# Tuning a minibinder against a Paenibacillus DNA-binding protein

Target, a DNA-binding protein from Paenibacillus: MLVYGVNRIAKVLGCSPITVRRIISKHEDFPFNWLSDIGTFEFNTDACQEWWDTHRNVVMKKQIPTNALQQSKFAQKLGVSTRLIAIWRQRGLPAEKLTDGSVWINRRTAKQWFLEQKDERTKFYAEKI

Starting binder: QSLEEELQRFIRRAFRELLAENSRYYYRRGNGGDDDAEADAEEERILGAAAAEFLEERERRRQ

The predicted pose of the binder on its target:
Amino acid sequence: MLVYGVNRIAKVLGCSPITVRRIISKHEDFPFNWLSDIGTFEFNTDACQEWWDTHRNVVMKKQIPTNALQQSKFAQKLGVSTRLIAIWRQRGLPAEKLTDGSVWINRRTAKQWFLEQKDERTKFYAEKI
Amino acid sequence: QSLEEELQRFIRRAFRELLAENSRYYYRRGNGGDDDAEADAEEERILGAAAAEFLEERERRRQ
């Protein structure tokens, strides 16, 4: 069966569209076609599913973002509760949720977010990252 | 190597570059919704323009 676009194949595989984007960019053997006539990705769902079933464990391992900490480790590094991290996420602290449900916070983009805060107590955490 | 293989390799390279340039956008928005259609459409527009240029240049060299 053929499906079109990154969002559609992500739903077929049961992963996020960002995961598919990373797979396409990093794995030369992930099957896709580019349809130049209409400007979109074409995926064979059977071929992609077979690739996914073969590479699922490797992909899950390699999804860990560079220069990022899992939310619990991020909270530990700052000496704050994970509840406070959740409040900051609601206020716009960048975070990435992986397909296994874990939440990861990039240290560089988080530092930038803290520096942009007007509350001095919150802003001070930029120094602790 | 076939045109399809050349195009696929070009698209992969262009996509890798696009993701690198936009990594802050994806992280800052908190990985948006799974159905971020605006981002997908913009990606396909950029890739489509680049692919069209690649195919035109390749055709000129083959003449």

The site centers on target Trp34, Phe32 and Phe41, flanked by Asn7, Arg21 and Ser25. The binder meets it with two helices joined by a loop. Every structure and outcome here is computed, not measured. Each mutant is compared with the parent, the best design so far.

## 1. Positions 8, 27, 28, 51

Q: Is a mutant with glutamine 8 to methionine, tyrosine 27 to arginine, arginine 28 to lysine and alanine 51 to glycine worth pursuing?

A: No, predicted binding is far worse, with no reliable placement. Methionine cannot replace Gln8's hydrogen bond to the target's Phe32 backbone, and glycine may loosen helix 2, but neither is tested alone.

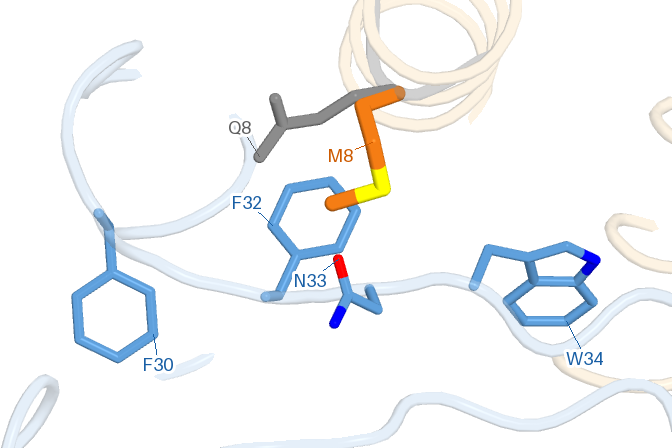
Glutamine 8 to methionine, overlaid on the parent's pose near target Phe32 and Trp34, with the old side chain gray, the new orange and target residues blue. Only one of the repeated predictions is pictured each time, with dashes for its possible hydrogen bonds; only those that persist from model to model count as bonds in the text.

## 2. Position 8

Q: Is glutamine 8 to asparagine an improvement or a regression?

A: A predicted improvement, and the new parent. This helix 1 residue keeps its Phe32 contacts and adds hydrogen bonds to target Asn33 and the Trp34 backbone. The shorter amide seems to fit this strand better.

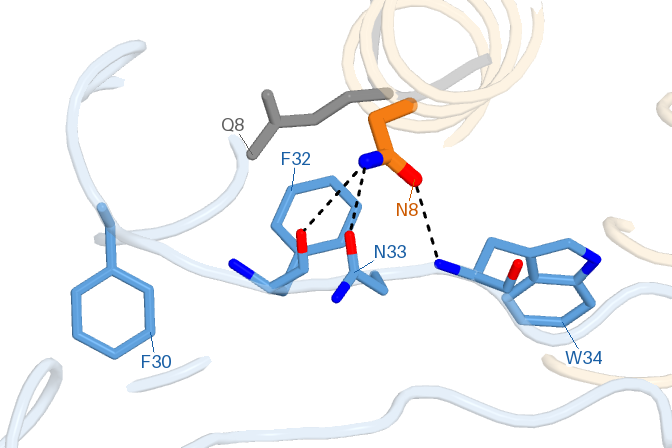
Glutamine 8 to asparagine beside target Phe32, Asn33 and Trp34.

## 3. Positions 7, 36, 39, 51

Q: Is binding worse or better with leucine 7 to phenylalanine, aspartate 36 to glutamine, alanine 39 to histidine and alanine 51 to lysine?

A: Far worse in the prediction, and the pose is uncertain. Leu7 packs against target Trp34 in the parent, while the others only graze the target. All four grow, so crowding is plausible.

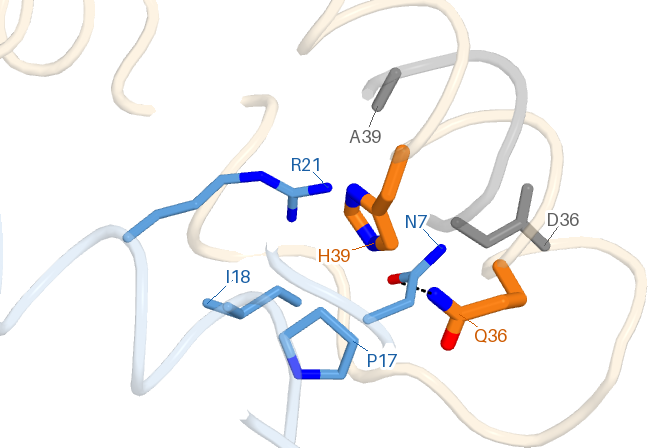
Aspartate 36 to glutamine and alanine 39 to histidine near target Asn7 and Arg21.

## 4. Positions 40, 44, 47, 55

Q: Would swapping aspartate 40 to asparagine, glutamate 44 to glutamine, leucine 47 to alanine and leucine 55 to valine be an upgrade?

A: No, a large predicted downgrade, without a dependable pose. Helix 2 gives up the charge pairing Asp40 with target Arg21, the charge on Glu44 beside target Thr40, and Leu47's bulk against Trp34 and Phe41. Any could matter.

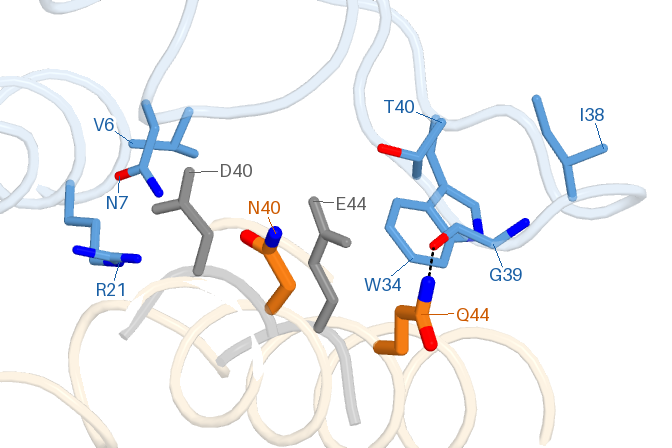
Glutamate 44 to glutamine and aspartate 40 to asparagine near target Asn7, Arg21, Trp34 and Thr40.

## 5. Positions 12, 16, 36, 51

Q: Is a mutant with arginine 12 to methionine, arginine 16 to leucine, aspartate 36 to asparagine and alanine 51 to valine worth pursuing?

A: No, computed binding is much worse, with no trustworthy placement. The parent's two arginines hydrogen-bond to the target backbone between Ile24 and Phe30. Hydrophobic side chains cannot, though that need not be the cause.

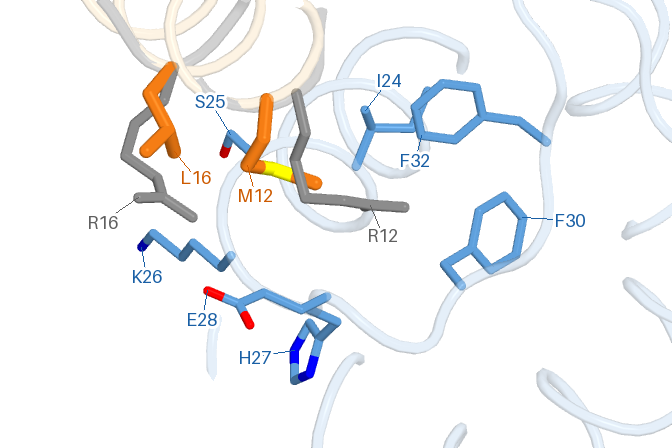
Arginine 12 to methionine and arginine 16 to leucine, overlaid on the parent's pose near target Ile24, Ser25 and Glu28.

## 6. Positions 15, 16, 23, 43

Q: Is combining phenylalanine 15 to arginine, arginine 16 to tyrosine, serine 23 to glutamate and glutamate 43 to arginine an improvement or a regression?

A: A large predicted regression, leaving the pose unresolved. The parent's Phe15 packs on target Arg21 and Ile24, and Glu43 forms a salt bridge with Arg21. Arginines at both positions may repel it.

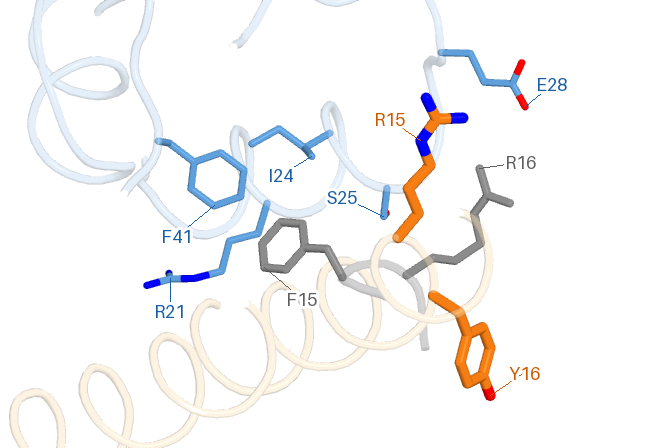
Phenylalanine 15 to arginine and arginine 16 to tyrosine, overlaid on the parent's pose near target Arg21, Ile24 and Ser25.

## 7. Position 40

Q: Is binding worse or better with aspartate 40 to glutamate?

A: Better, as modelled, and it carries forward. The longer acid loses its salt bridge to target Arg21 but keeps its Asn7 hydrogen bonds, adds one to the Val6 backbone and packs on Gly5 and Asn7. Extra reach probably lets it accept more backbone hydrogen bonds. Binder Arg16 also pairs with target Glu28.

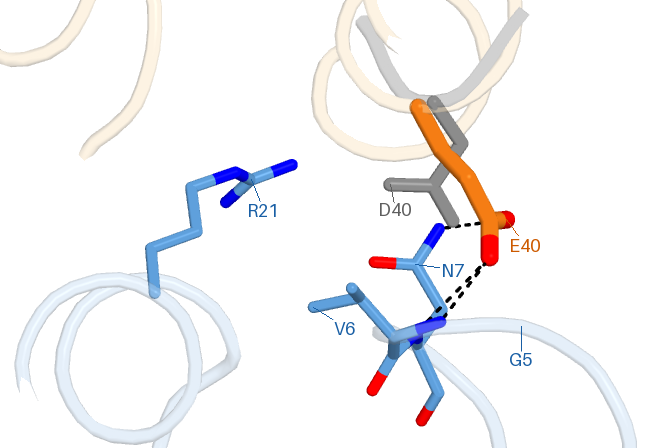
Aspartate 40 to glutamate beside target Gly5, Val6, Asn7 and Arg21.

## 8. Positions 8, 43, 51, 55

Q: Would swapping asparagine 8 to glycine, glutamate 43 to isoleucine, alanine 51 to tryptophan and leucine 55 to alanine be an upgrade?

A: No, a steep predicted downgrade, with no settled pose. Glycine removes the amide that bonds to target Asn33 and Trp34, isoleucine cannot pair with Arg21, and tryptophan may crowd Trp34. Their effects are inseparable here.

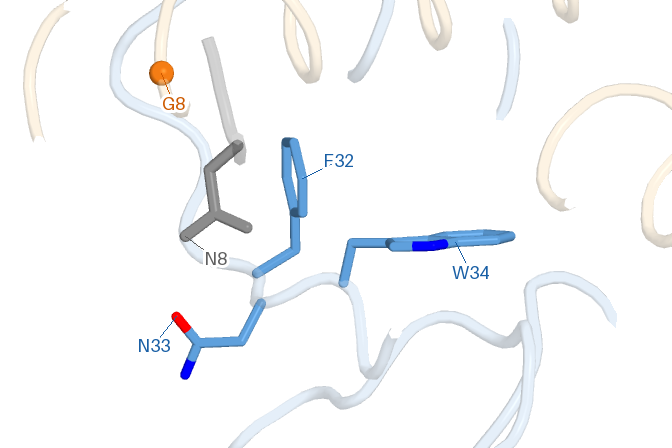
Asparagine 8 to glycine, overlaid on the parent's pose near target Phe32, Asn33 and Trp34.

## 9. Positions 4, 15, 24, 29

Q: Is a mutant with glutamate 4 to glutamine, phenylalanine 15 to leucine, arginine 24 to glutamate and arginine 29 to alanine worth pursuing?

A: Yes, it is predicted to bind better, and all four mutations stay. Gln4 newly packs on target Asn33 and hydrogen-bonds to the Trp34 backbone. Leu15 retains Arg21 and Ile24 but loses Phe41. Loop positions 24 and 29 make no lasting contact. Gln4 may help, but the credit belongs to the set.

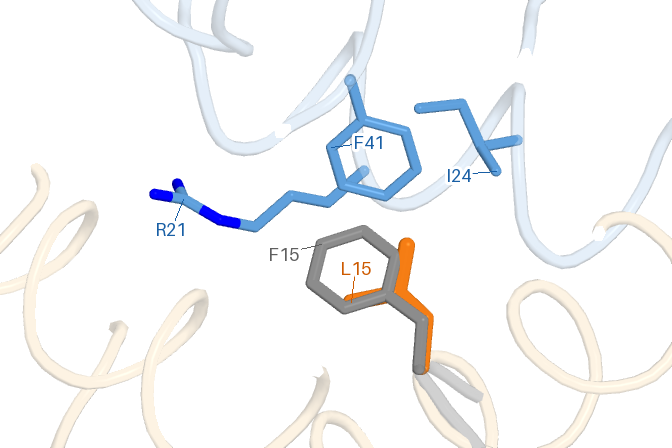
Phenylalanine 15 to leucine near target Arg21, Ile24 and Phe41, with the old binder overlaid on the new pose.

## 10. Positions 8, 16, 19, 47

Q: Is combining asparagine 8 to phenylalanine, arginine 16 to tyrosine, leucine 19 to glutamine and leucine 47 to isoleucine an improvement or a regression?

A: A large predicted regression. Phe8 packs on target Phe32 through Trp34 without Asn8's hydrogen bonds, while binder Gln4 and Leu7 lose that strand. Tyr16 trades target Ser25 for Lys26, Gln19 adds a bond to the Arg22 backbone, and Ile47 keeps its packing. The ring may push helix 1 away.

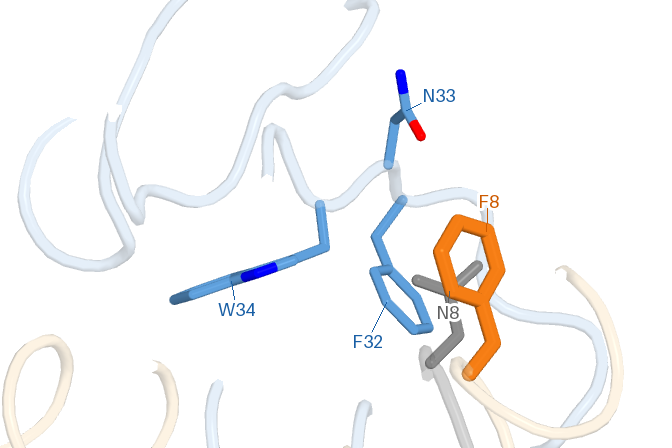
Asparagine 8 to phenylalanine beside target Phe32, Asn33 and Trp34.

## 11. Positions 23, 33, 39, 43

Q: Is binding worse or better with serine 23 to proline, glycine 33 to glutamate, alanine 39 to isoleucine and glutamate 43 to threonine?

A: Better in the prediction, making this the parent. Position 43 loses its salt bridge to target Arg21, and none of the four makes substantial contact. Binder Tyr27 moves from target Lys97 to Ile18 and Arg22, while Tyr26 leaves Ile18. The contacts do not clearly explain the gain.

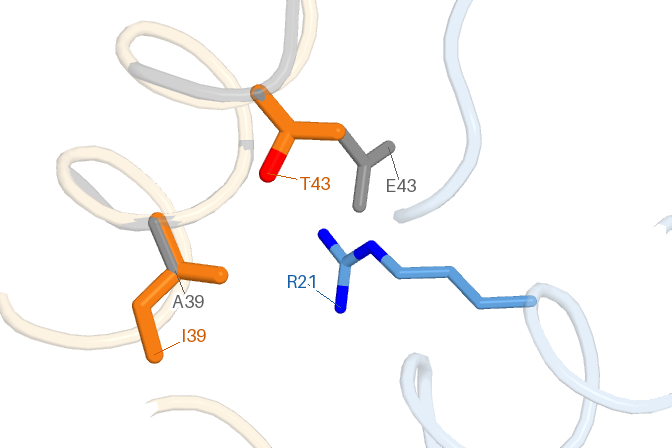
Glutamate 43 to threonine and alanine 39 to isoleucine near target Arg21, with the old binder overlaid on the new pose.

## 12. Position 27

Q: Would swapping tyrosine 27 to phenylalanine be an upgrade?

A: No, a predicted wash, so tyrosine stays. Either ring packs from the loop onto target Ile18 and Arg22, suggesting the hydroxyl adds little.

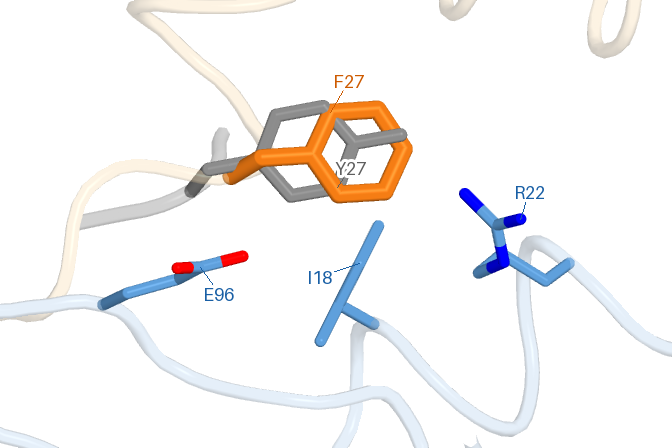
Tyrosine 27 to phenylalanine beside target Ile18 and Arg22.

## 13. Position 12

Q: Is the arginine 12 to alanine mutant worth pursuing?

A: Not for binding, which is predicted to be about unchanged, so arginine stays. Alanine keeps only the packing on target Ile24, shedding backbone hydrogen bonds to Ile24 and Glu28 and contacts with Ser25 and Phe32. A well-connected residue can apparently be dispensable.

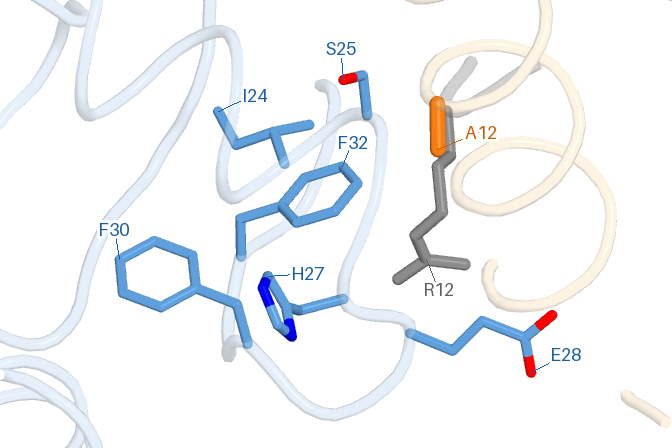
Arginine 12 to alanine near target Ile24, Ser25, Glu28 and Phe32.

## 14. Position 23

Q: Is proline 23 to alanine an improvement or a regression?

A: Neither; it is predicted to perform on par, and proline stays. Neither loop residue holds a target contact, and proline's rigidity seems unnecessary.

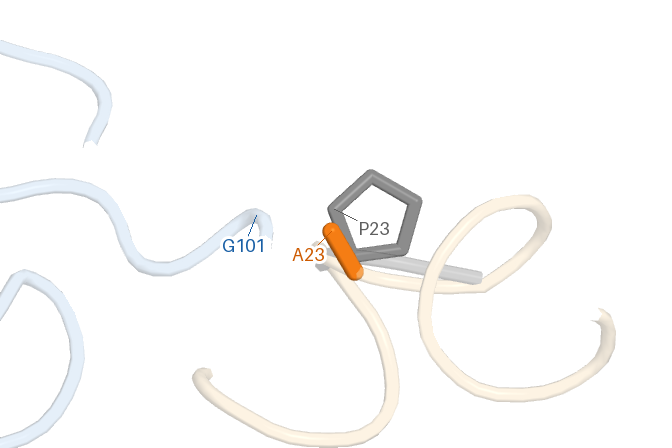
Proline 23 to alanine with target Gly101, the old binder overlaid on the new pose.

## 15. Position 24

Q: Is binding worse or better with glutamate 24 to glutamine?

A: Neither, as computed, so the parent stands. This loop position goes from brushing target Thr109 to brushing Pro94, Trp113 and Glu116, and its charge seems unimportant. A new hydrogen bond from binder Tyr27 to target Arg22 brings no evident gain.

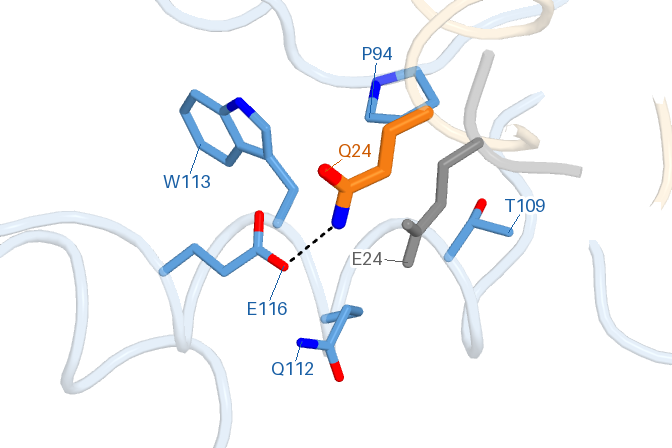
Glutamate 24 to glutamine near target Pro94, Thr109, Trp113 and Glu116.

## 16. Positions 4, 15, 28, 39

Q: Would swapping glutamine 4 to arginine, leucine 15 to alanine, arginine 28 to lysine and isoleucine 39 to threonine be an upgrade?

A: No, a large predicted downgrade. Arg4 lacks the hydrogen bond to the target's Trp34 backbone, and Ala15 no longer packs on Arg21 and Ile24. Positions 28 and 39 remain marginal. The pose shifts, with binder Leu19 leaving Arg21 and Tyr27 leaving Ile18. Lost bulk at 15 may contribute.

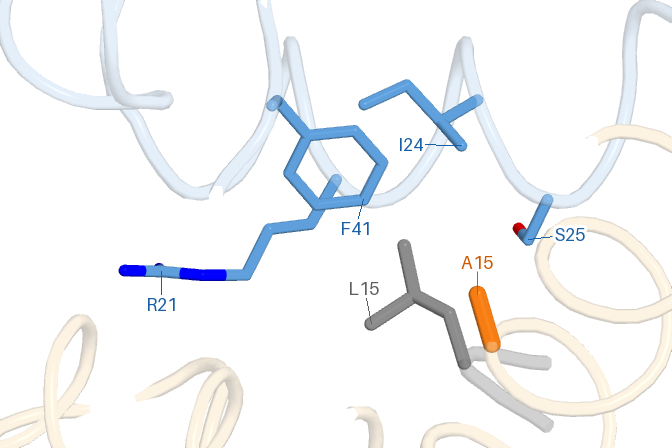
Leucine 15 to alanine near target Arg21, Ile24, Ser25 and Phe41.

## What this target wants

The best design is mutant 11, which includes the mutations of mutants 2, 7 and 9. It has a confidently modelled interface and far better predicted binding than the start.

Final binder: QSLQEELNRFIRRALRELLAENPEYYYRAGNGEDDDAEIEAETERILGAAAAEFLEERERRRQ

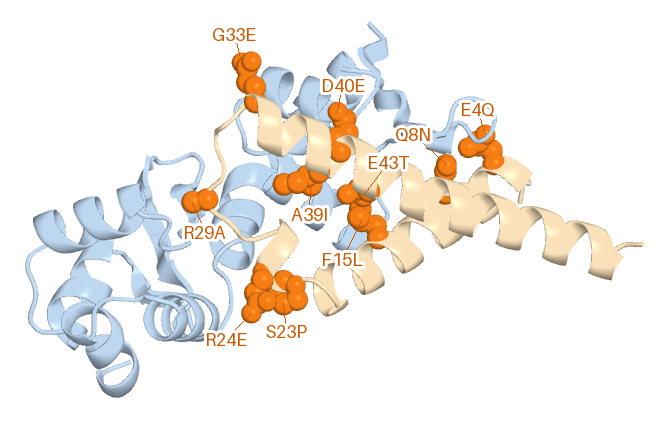
The final complex, with the target pale blue, the binder pale orange and side chains that differ from the start as orange spheres.

The predictions most clearly favor two side chains that hydrogen-bond to target backbone: asparagine at binder position 8, against Phe32 through Trp34, and glutamate at 40, against Val6 and Asn7. Each helps as a single mutation.

With less direct support, they favor hydrophobic residues at 7, 11 and 47 around target Trp34 and Phe41, and at 15 and 19 against Arg21. Gln4 bonds to the Trp34 backbone, Glu44 bonds to target Thr40, and a ring at 27 covers Ile18 and Arg22. Positions 12, 23 and 24 tolerate the single mutations tried, and salt bridges to Arg21 appear optional.

The predictions disfavor combinations that remove the amide at 8, shrink 15 or 47 to alanine, or put positive charge beside target Arg21, though none of these changes is tested alone.